User: The target is a ParB/Sulfiredoxin domain-containing protein from Streptosporangiales, possibly just one domain of it, and the design is a 76-residue minibinder.

Target sequence: MSGDATGTTSHDTDHDPYDQVFVLLGWAWDVALAARAAARYPVTRANVSEIGALGALIRIDDDYAETVDLSRPLLAVPLPEVRTPIVIDGWHRIHKARQTGVTELPVIFLDGDDERACRLMGGGIKRRW

Starting binder: QEVFFDNLSPATRRLLQAFLAVFQRAAEGLKGPRRDAALRRIREFFDIFSSDDKSPEEYQPAFEALTELYPSLRAQ

This is the structural model for those sequences.
Amino acid sequence: MSGDATGTTSHDTDHDPYDQVFVLLGWAWDVALAARAAARYPVTRANVSEIGALGALIRIDDDYAETVDLSRPLLAVPLPEVRTPIVIDGWHRIHKARQTGVTELPVIFLDGDDERACRLMGGGIKRRW
Amino acid sequence: QEVFFDNLSPATRRLLQAFLAVFQRAAEGLKGPRRDAALRRIREFFDIFSSDDKSPEEYQPAFEALTELYPSLRAQ
């Protein structure tokens, strides 16, 4: 298994189909809930080098990554604490895109209300420390 | 410095530093020696991820330790 985002998404079906939580650096999101919310949003496109900036920290199963469908949009949420969107589903698609020279991928960006609704943990906020 | 500039693009470095700033604010809410230790640890991460001269052996354990930083701040 690959990076520190070990709260494996439901889209990594060969590892843990019950674990639909994406975890990154102390944040966690319910990916299934976010995916349902995503139906309300347009599909846009993003540059892989920009949207995948934390890719070195994400664990990738190389064999699984060869099988993913690049036409299925990535799912990203705003992370206001660091003022950037974070991909919470599709890191294997980002990996495959990099390996095969694809520079853009389809992506759905949720807004802040839906990010807050999907957030299970995170932010290092003082009320939990 | 050759290898990990590619792996630590400027965008990645800025994002890691932004996460560390969030962790620093959380650590400032801790008390006593635990606060001081957490702030020192976070400073070490800032130094590592701001540096161009770290070896792969230094970055790899730092990435792994970084994923455990948040739980360590919450313990207590």
């Amino acid at each position: 298994m690959s990076g520190d985002a070990t709260g494996t998404t439901s889209h990594d079906t060969d590892h843990d189909p019950y674990d639909q939580v994406f975890v990154l650096l102390g944040w966690a999101w319910d990916v299934a809930l976010a995916a349902r919310a995503a139906a309300r949003y347009p599909v846009t496109r993003a540059n892989v080098s920009e949207i995948g900036a934390l890719g070195a920290l994400i664990r990738i199963d190389d064999d699984y990554a060869e099988t993913v469908d690049l036409s299925r949009p990535l799912l990203a949420v705003p992370l206001p604490e660091v003022r950037t969107p974070i991909v919470i589903d599709g890191w294997h698609r980002i990996h495959k895109a990099r390996q095969t020279g694809v520079t853009e991928l389809p992506v759905i960006f949720l807004d802040g209300d839906d990010e807050r609704a999907c957030r299970l943990m995170g932010g290092g906020i003082k009320r939990r420390w | 410095q050759e290898v990990f500039f590619d792996n630590l693009s400027p965008a990645t470095r800025r994002l890691l530093q932004a996460f560390l700033a969030v962790f620093q604010r959380a650590a400032e809410g801790l008390k006593g020696p635990r606060r001081d230790a957490a702030l020192r640890r976070i400073r070490e991460f800032f130094d590592i991820f701001s540096s161009d001269d770290k070896s792969p052996e230094e970055y790899q354990p730092a990435f792994e330790a970084l994923t455990e930083l948040y739980p360590s701040l919450r313990a207590q």

What is the site like?

Advisor: It is largely hydrophobic. Binder helix 1 lies against target Leu25, Trp27, Ala53, Leu54, Leu79, Glu81, Val82 and Thr84, while helix 3 meets target Leu25, Gly26 and Leu57. All structures and binding changes here are computed, not measured.

User: Does the F19H, V22A, F63H, T67I mutant lose or gain affinity relative to the start?

Advisor: It is predicted to lose affinity. Binder Phe19 originally sits among target Leu25, Trp27, Leu79 and Val82, Val22 against target Trp27 and Glu81, and Phe63 against target Leu57. The mutant cannot be placed reliably, but polar histidines and a small alanine plausibly cover this greasy surface poorly. The start remains the working design.

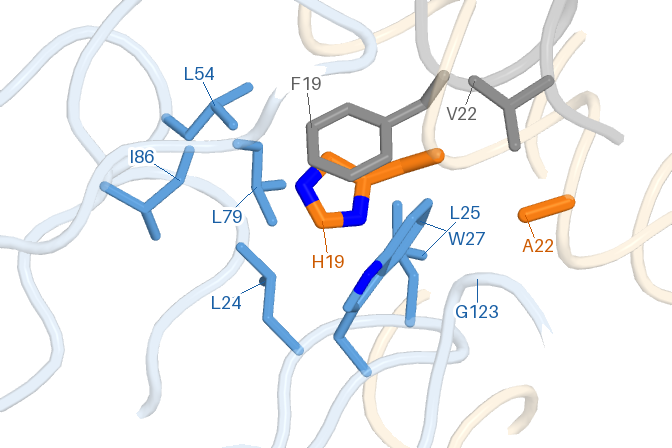
F19H and V22A near target Leu25, Trp27 and Leu79, with old side chains gray, new ones orange and target residues blue. These views use one predicted model apiece and draw its polar contacts as dashes; the discussion ignores those that don't recur across predictions.

User: Is V22L with T67Q likely to strengthen binding?

Advisor: Yes, that is the prediction. Binder Leu22 keeps valine's contacts with target Trp27 and Glu81. Where Thr67 only grazes target Leu25, the longer Gln67 rests on it and hydrogen-bonds to the target backbone at Leu25 and Leu57. That reach may help, though the pose also moves. Both substitutions enter the working design.

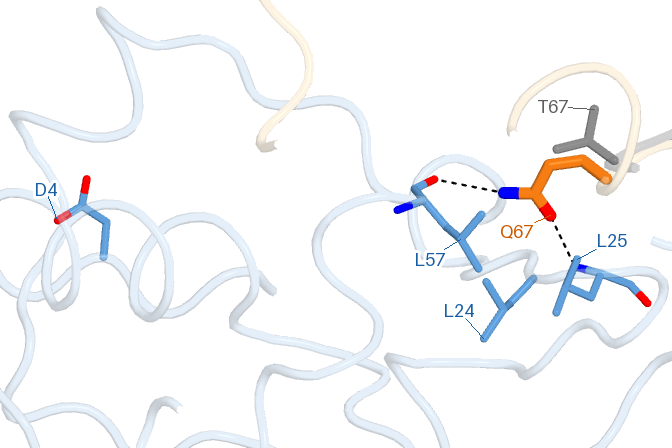
T67Q beside target Leu24, Leu25 and Leu57.

User: Is the V3I, Q67D, P71S mutant predicted to be the better binder?

Advisor: No, it is predicted to be far worse, with no dependable pose. Binder Val3 and Pro71 offer little contact, so suspicion falls on Asp67, which is shorter than glutamine and lacks its hydrogen-bond donor for the target backbone.

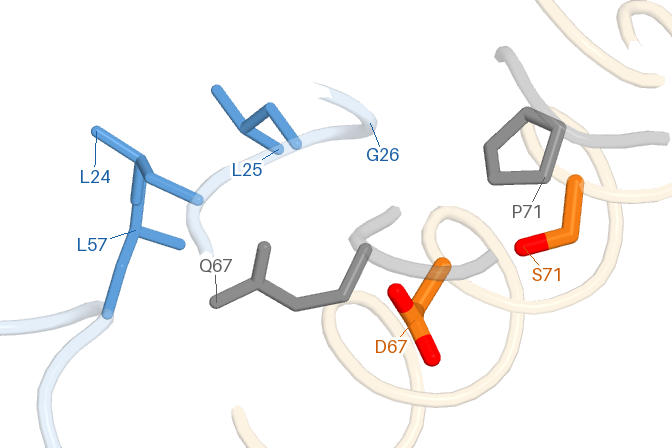
Q67D and P71S overlaid on the earlier pose, near target Leu25, Gly26 and Leu57.

User: Would F5I, L16Q, F63L and R74E make a stronger or weaker candidate?

Advisor: Much weaker, the prediction suggests, and its placement is uncertain. Leucine may cover target Ala56 and Leu57 less well than binder Phe63, while Gln16 would bring polarity near target Leu54 and Leu57. Neither effect is isolated.

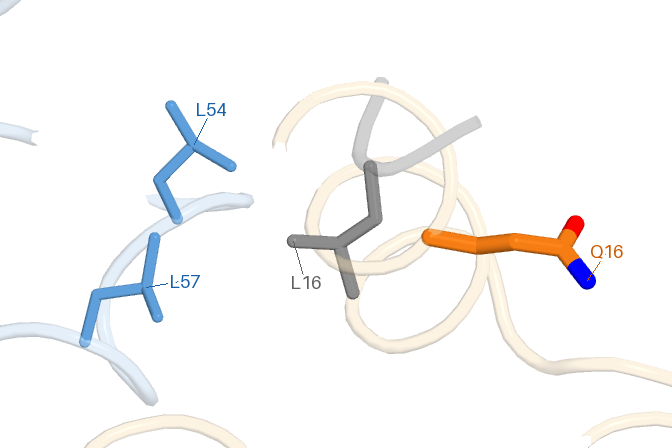
L16Q overlaid on the earlier pose, near target Leu54 and Leu57.

User: Does the F4L, L15F, E64R mutant hold on more tightly?

Advisor: Seemingly not; its predicted grip loosens greatly. In the working design, Phe4 touches target Gly55, and Leu15 fits against target Leu54 and Thr84. A ring at binder position 15 may be too bulky, but there is no trustworthy pose to check.

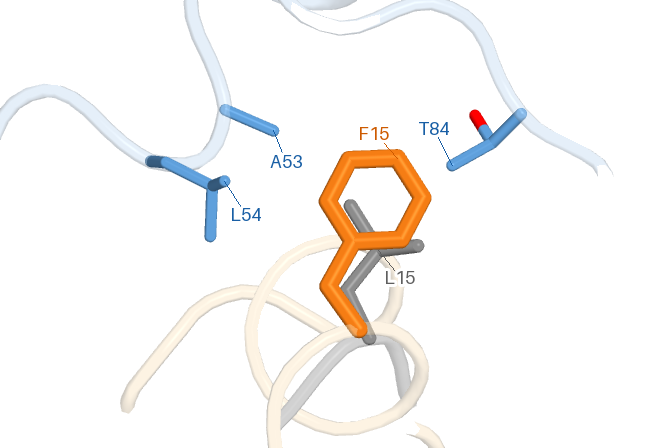
L15F beside target Ala53, Leu54 and Thr84.

User: Characterise the binding outcome of F4D, F23G and R74A.

Advisor: Severely impaired binding is predicted. The binder gives up the rings that meet target Gly55 and Trp27, plus an arginine skimming target Met121 and Lys126. No reliable pose emerges, and the cause is unresolved.

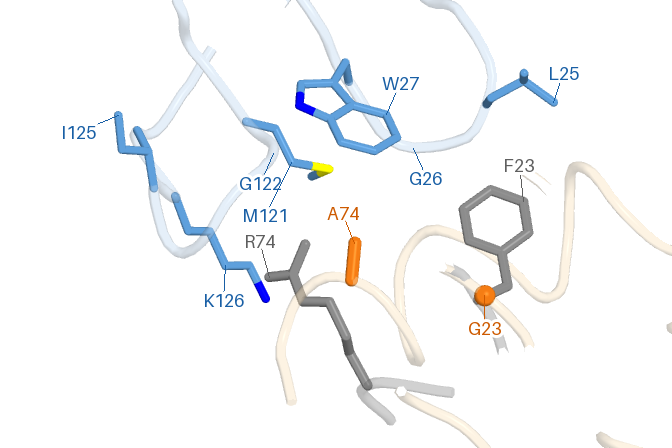
R74A and F23G overlaid on the earlier pose, near target Trp27, Met121 and Lys126.

User: Do E2L, F4Q, L66F and R74I bring a loss or gain in affinity?

Advisor: A predicted loss. Binder Gln4 lets go of target Gly55, and Phe66 only brushes target Leu25, where leucine sits snugly. The binder shifts, and its Gln67 loses the hydrogen bond to target Leu57. Perhaps the rigid ring fits less well despite its size.

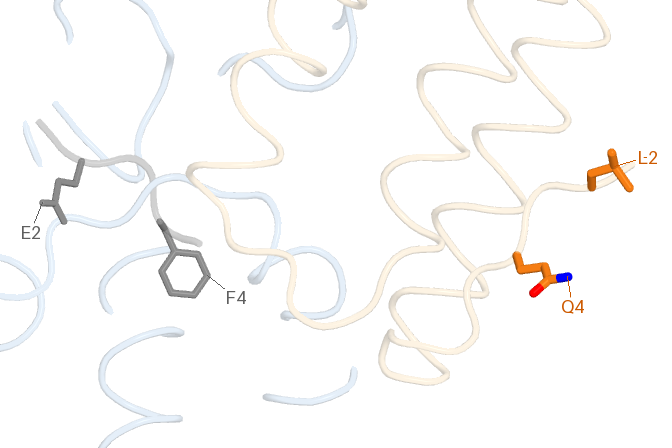
F4Q and E2L, with the old binder overlaid on the new pose and no target residue close enough to draw.

User: Are N7G, L15I, Y70S and P71F likely to strengthen binding?

Advisor: Yes, stronger binding is expected. Binder Tyr70 leans on target Gly26, whereas the small Ser70 hydrogen-bonds to that residue's backbone and touches target Leu25. Binder Phe71 reaches target Val23 and Met121, hydrophobic surface that proline misses, and Ile15 retains target Leu54 and Thr84.

As the pose adjusts, binder Thr12 moves its hydrogen bond from target Ala53 to Leu54, and binder Leu8 meets target Leu57. A closer fit of helix 3 may explain the gain. This becomes the working design.

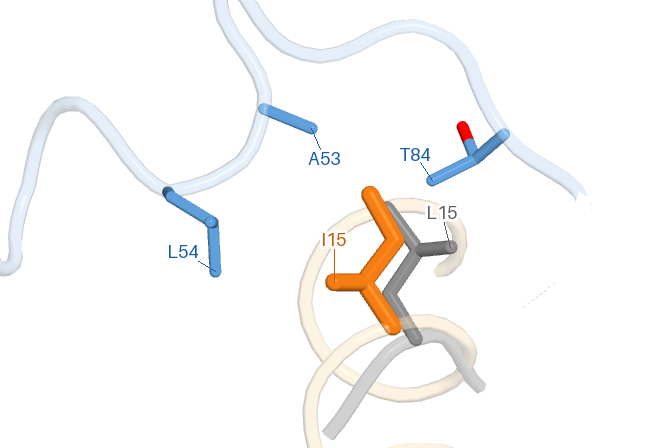
L15I beside target Ala53, Leu54 and Thr84.

User: Is the I15V, S70H, F71Q mutant predicted to bind better?

Advisor: No, far worse. The shorter binder Val15 loses target Thr84, and polar Gln71 gives up the packing against target Val23 and Met121. Binder His70 hydrogen-bonds to the target backbone at Leu25 and Gly123, and binder Asp6 gains a salt bridge with target Arg98, but these apparently cannot replace the hydrophobic fit.

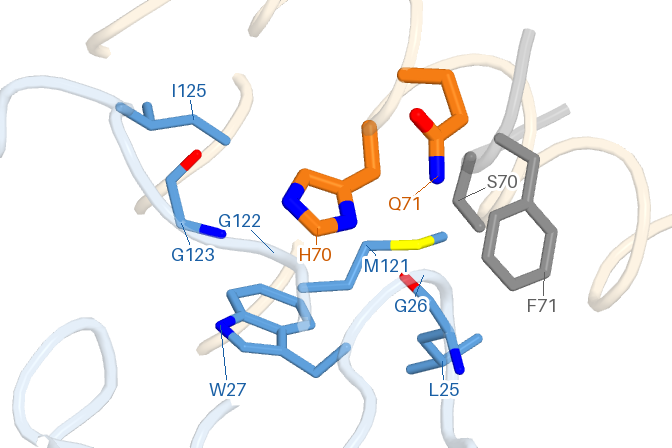
S70H and F71Q near target Leu25, Gly26, Met121 and Gly123.

User: Would I15F with S70M be a stronger or weaker candidate?

Advisor: Far weaker, as modelled. Binder Phe15 adds target Val82 and Ile86 to isoleucine's contacts, while Met70 stays on target Leu25 but forfeits serine's hydrogen bond to target Gly26. Crowding or the missing bond could be responsible; touching more residues need not mean fitting better.

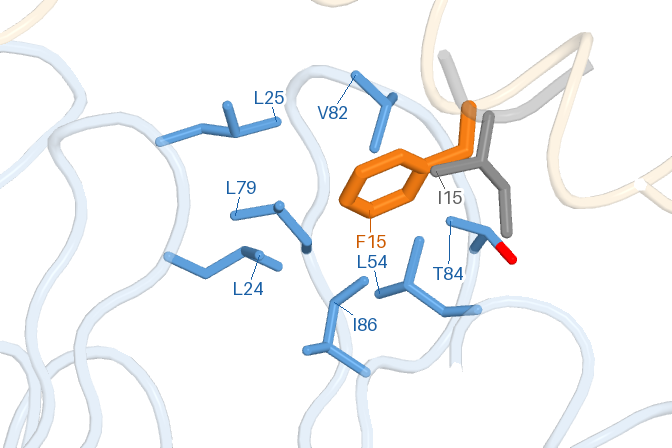
I15F among target Leu54, Val82, Thr84 and Ile86.

User: Does the L8I, A18S, F49S, F71Y mutant grip the target more tightly?

Advisor: No, its computed grip is much looser. Binder Ile8 scarcely reaches target Leu57, Ser49 loses a faint contact there, and Tyr71 leaves target Val23 and Met121. Binder Ser18 still meets target Val82, but sets a hydroxyl beside a nonpolar group. Eroded hydrophobic packing is a plausible common cause.

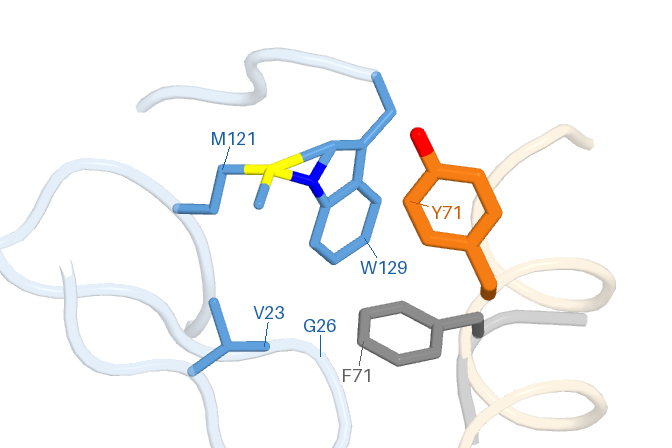
F71Y near target Val23, Met121 and Trp129.

User: Characterise the effect of Y59W, F71N and R74I.

Advisor: Modelled binding is impaired. Binder Trp59 adds target Ala56, and Ile74 adds target Gly26 and Ile125. However, Asn71 abandons target Val23 and Met121, and the shifted binder's Leu8 and Leu16 lose target Leu57 and Leu54, respectively. The losses seem to dominate.

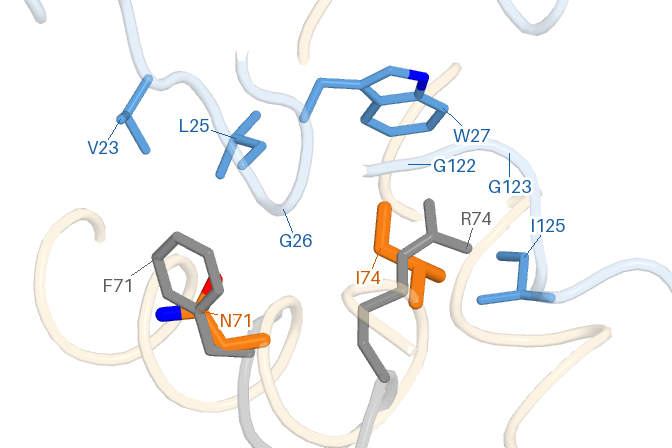
R74I and F71N near target Val23, Gly26, Trp27 and Ile125.

User: Does the Q60R, R74A, A75L mutant lose or gain affinity?

Advisor: It gains predicted affinity. Binder Leu75 reaches target Met121 and Lys126, where alanine makes no lasting contact. Binder Arg60 keeps glutamine's hydrogen bond to the backbone of target Ala56 but drops target Leu57 and Arg59, and binder Ala74 releases target Trp27. The leucine's new packing may outweigh those losses. All three substitutions join the working design.

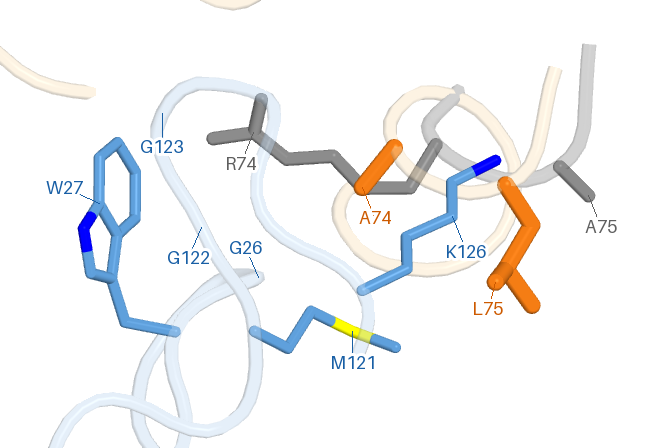
R74A and A75L near target Trp27, Met121 and Lys126.

User: Are P10A, T12A, L16V and P56L likely to strengthen binding?

Advisor: Yes, according to the prediction. Binder Leu56 settles on target Ala56, which proline does not engage. Binder Ala12 stays against target Leu54 without threonine's hydrogen bond, Val16 eases off target Leu54 and Leu57, and Ala10 stays clear of the interface. The added contact may help, as might replacing two helical prolines. This is now the working design.

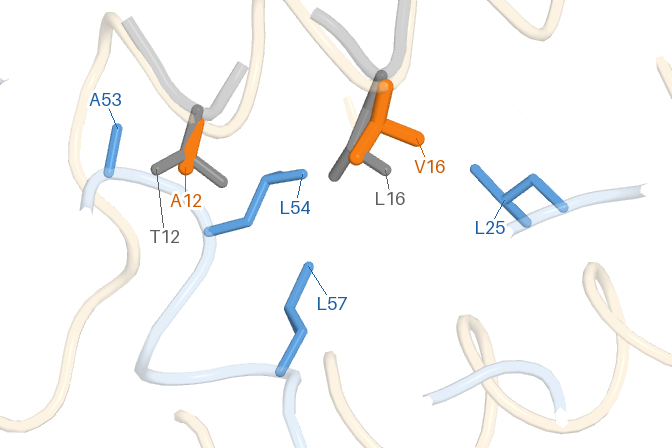
T12A and L16V beside target Ala53, Leu54 and Leu57.

User: Is the L8M, V16S, Y59N mutant predicted to be the better binder?

Advisor: No, it is predicted to be much worse. All three binder positions lose touch with target Leu57, Leu8 being the firmest of the old contacts. The pose moves, and binder Arg60 loses its hydrogen bond and approaches the like-charged target Arg59. Even light hydrophobic contacts may help position the binder.

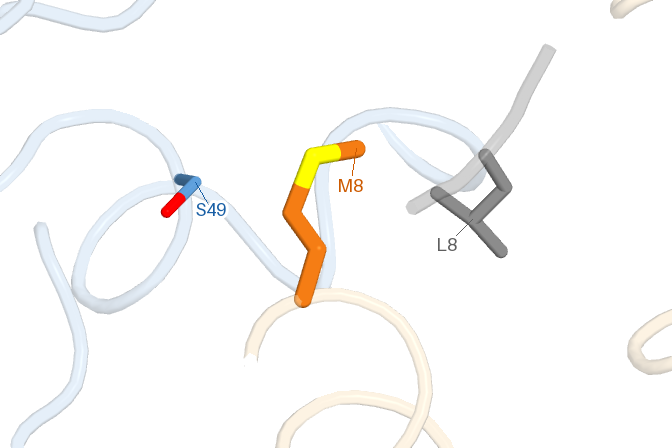
L8M near target Ser49, with the old binder overlaid on the new pose.

User: Would A18M, L66Q and F71L give a stronger or weaker candidate?

Advisor: Weaker, it seems from the prediction. Binder Met18 extends from target Val82 to Arg83, and Leu71 touches target Met121, whereas Phe71 has no stable contact in the current working design. These gains do not explain the decline. One possibility is the cost of setting polar binder Gln66 against target Leu25 in place of leucine.

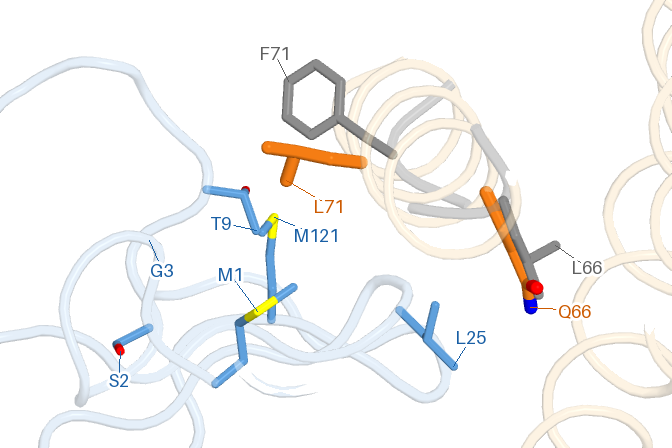
F71L and L66Q near target Leu25 and Met121.

User: Does the A12M, A18F, L66F mutant hold the target more tightly?

Advisor: Seemingly not; its modelled hold slackens sharply. Binder Met12 adds target Ala53 and Leu57, Phe18 adds target Leu79, and Phe66 stays on target Leu25. Yet binder Leu8, Phe19 and Leu22 lose target Leu57, Val82 and Glu81, respectively, suggesting that the extra bulk displaces established contacts.

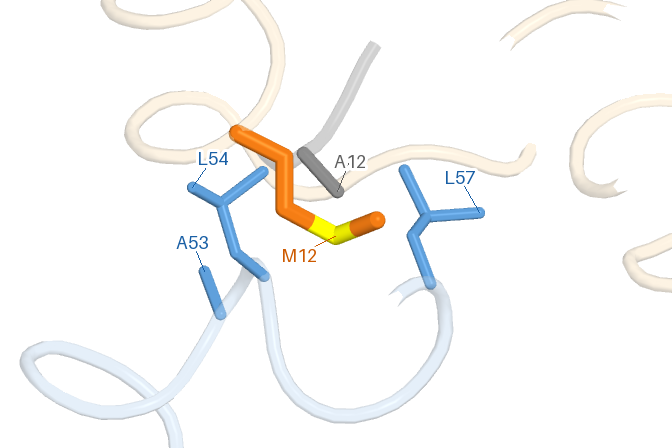
A12M beside target Ala53, Leu54 and Leu57.

User: Characterise the binding outcome of R25E with E68R.

Advisor: Greatly impaired binding is expected. The pose changes, but neither binder position consistently touches the target before or after these charge reversals, so the contacts offer no explanation.

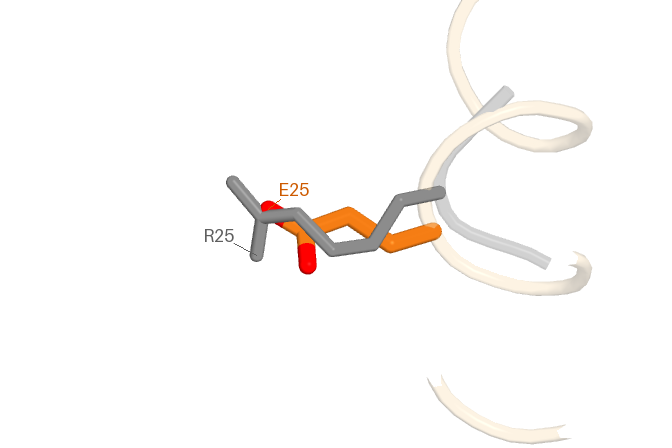
R25E, with the old binder overlaid on the new pose and no target residue close enough to draw.

User: Do F23G, F46R and S72N lower or raise affinity?

Advisor: They raise predicted affinity. Binder Gly23 gives up phenylalanine's contact with target Leu25, and none of the new residues engages the target, so the benefit is presumably indirect. Binder Phe19 gains target Ile86, Phe71 gains target Trp129, and Ala74 gains target Gly26, although binder Ser70 loses its hydrogen bond. The substitutions are kept.

Both F23G and R74A also occur in the much weaker mutant containing F4D, a reminder that a group's result does not describe each member.

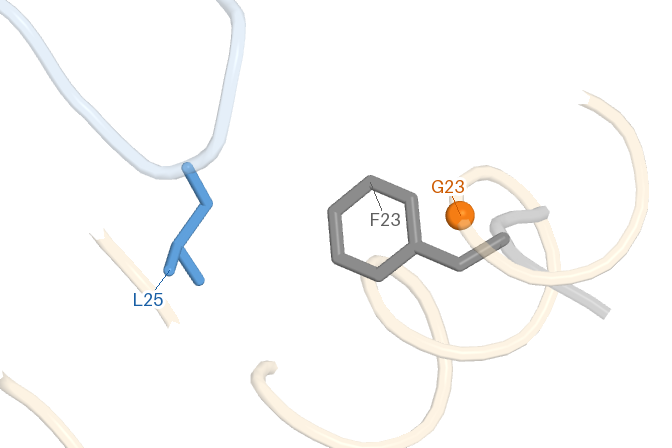
F23G near target Leu25.

User: Which design is best overall?

Advisor: That last mutant, which has a confidently modelled interface and is predicted to bind far better than the start.

Final binder: QEVFFDGLSAAARRIVQAFLALGQRAAEGLKGPRRDAALRRIREFRDIFSSDDKSLEEYRPAFEALQELSFNLALQ

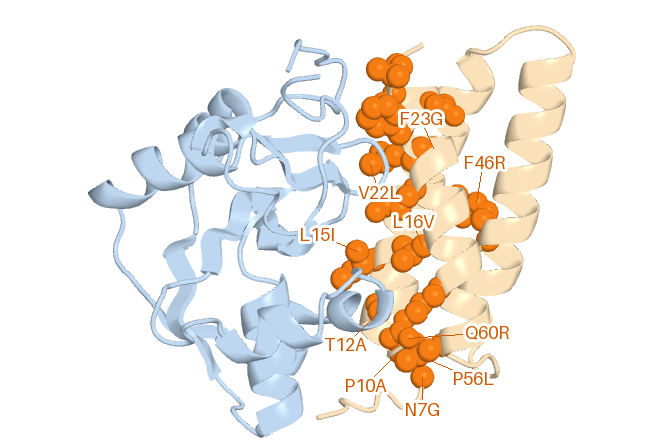
The final complex, with the target pale blue, the binder pale orange and side chains that differ from the start as orange spheres.

User: What does this target want from a binder?

Advisor: The predictions favor closely fitted hydrophobic side chains. On binder helix 1, aromatic Phe19 sits among target Leu24, Leu25, Trp27, Leu79, Val82 and Ile86. Medium aliphatic residues flank it, Ile15 on target Leu54 and Thr84 and Leu22 on target Trp27 and Glu81, with small alanines at binder positions 12 and 18. Binder Leu8, Phe63 and Leu66 together cover target Leu57 and Leu25.

On helix 3, they favor long hydrogen-bond donors, Arg60 and Gln67, reaching the target backbone at Ala56 and Leu25, and a small serine at binder position 70. Nonpolar binder residues line the edges: Leu56 on target Ala56, Phe71 on target Met121 and Trp129, Ala74 on target Gly26 and Met121, and Leu75, whose backbone hydrogen-bonds to target Lys126.

They disfavor mutants with bulky groups at binder positions 12, 15, 18 or 70, polar replacements at 19, 63, 66 or 71, phenylalanine at 66, or aspartate at 67. Because the substitutions come in groups, each of these preferences remains an inference.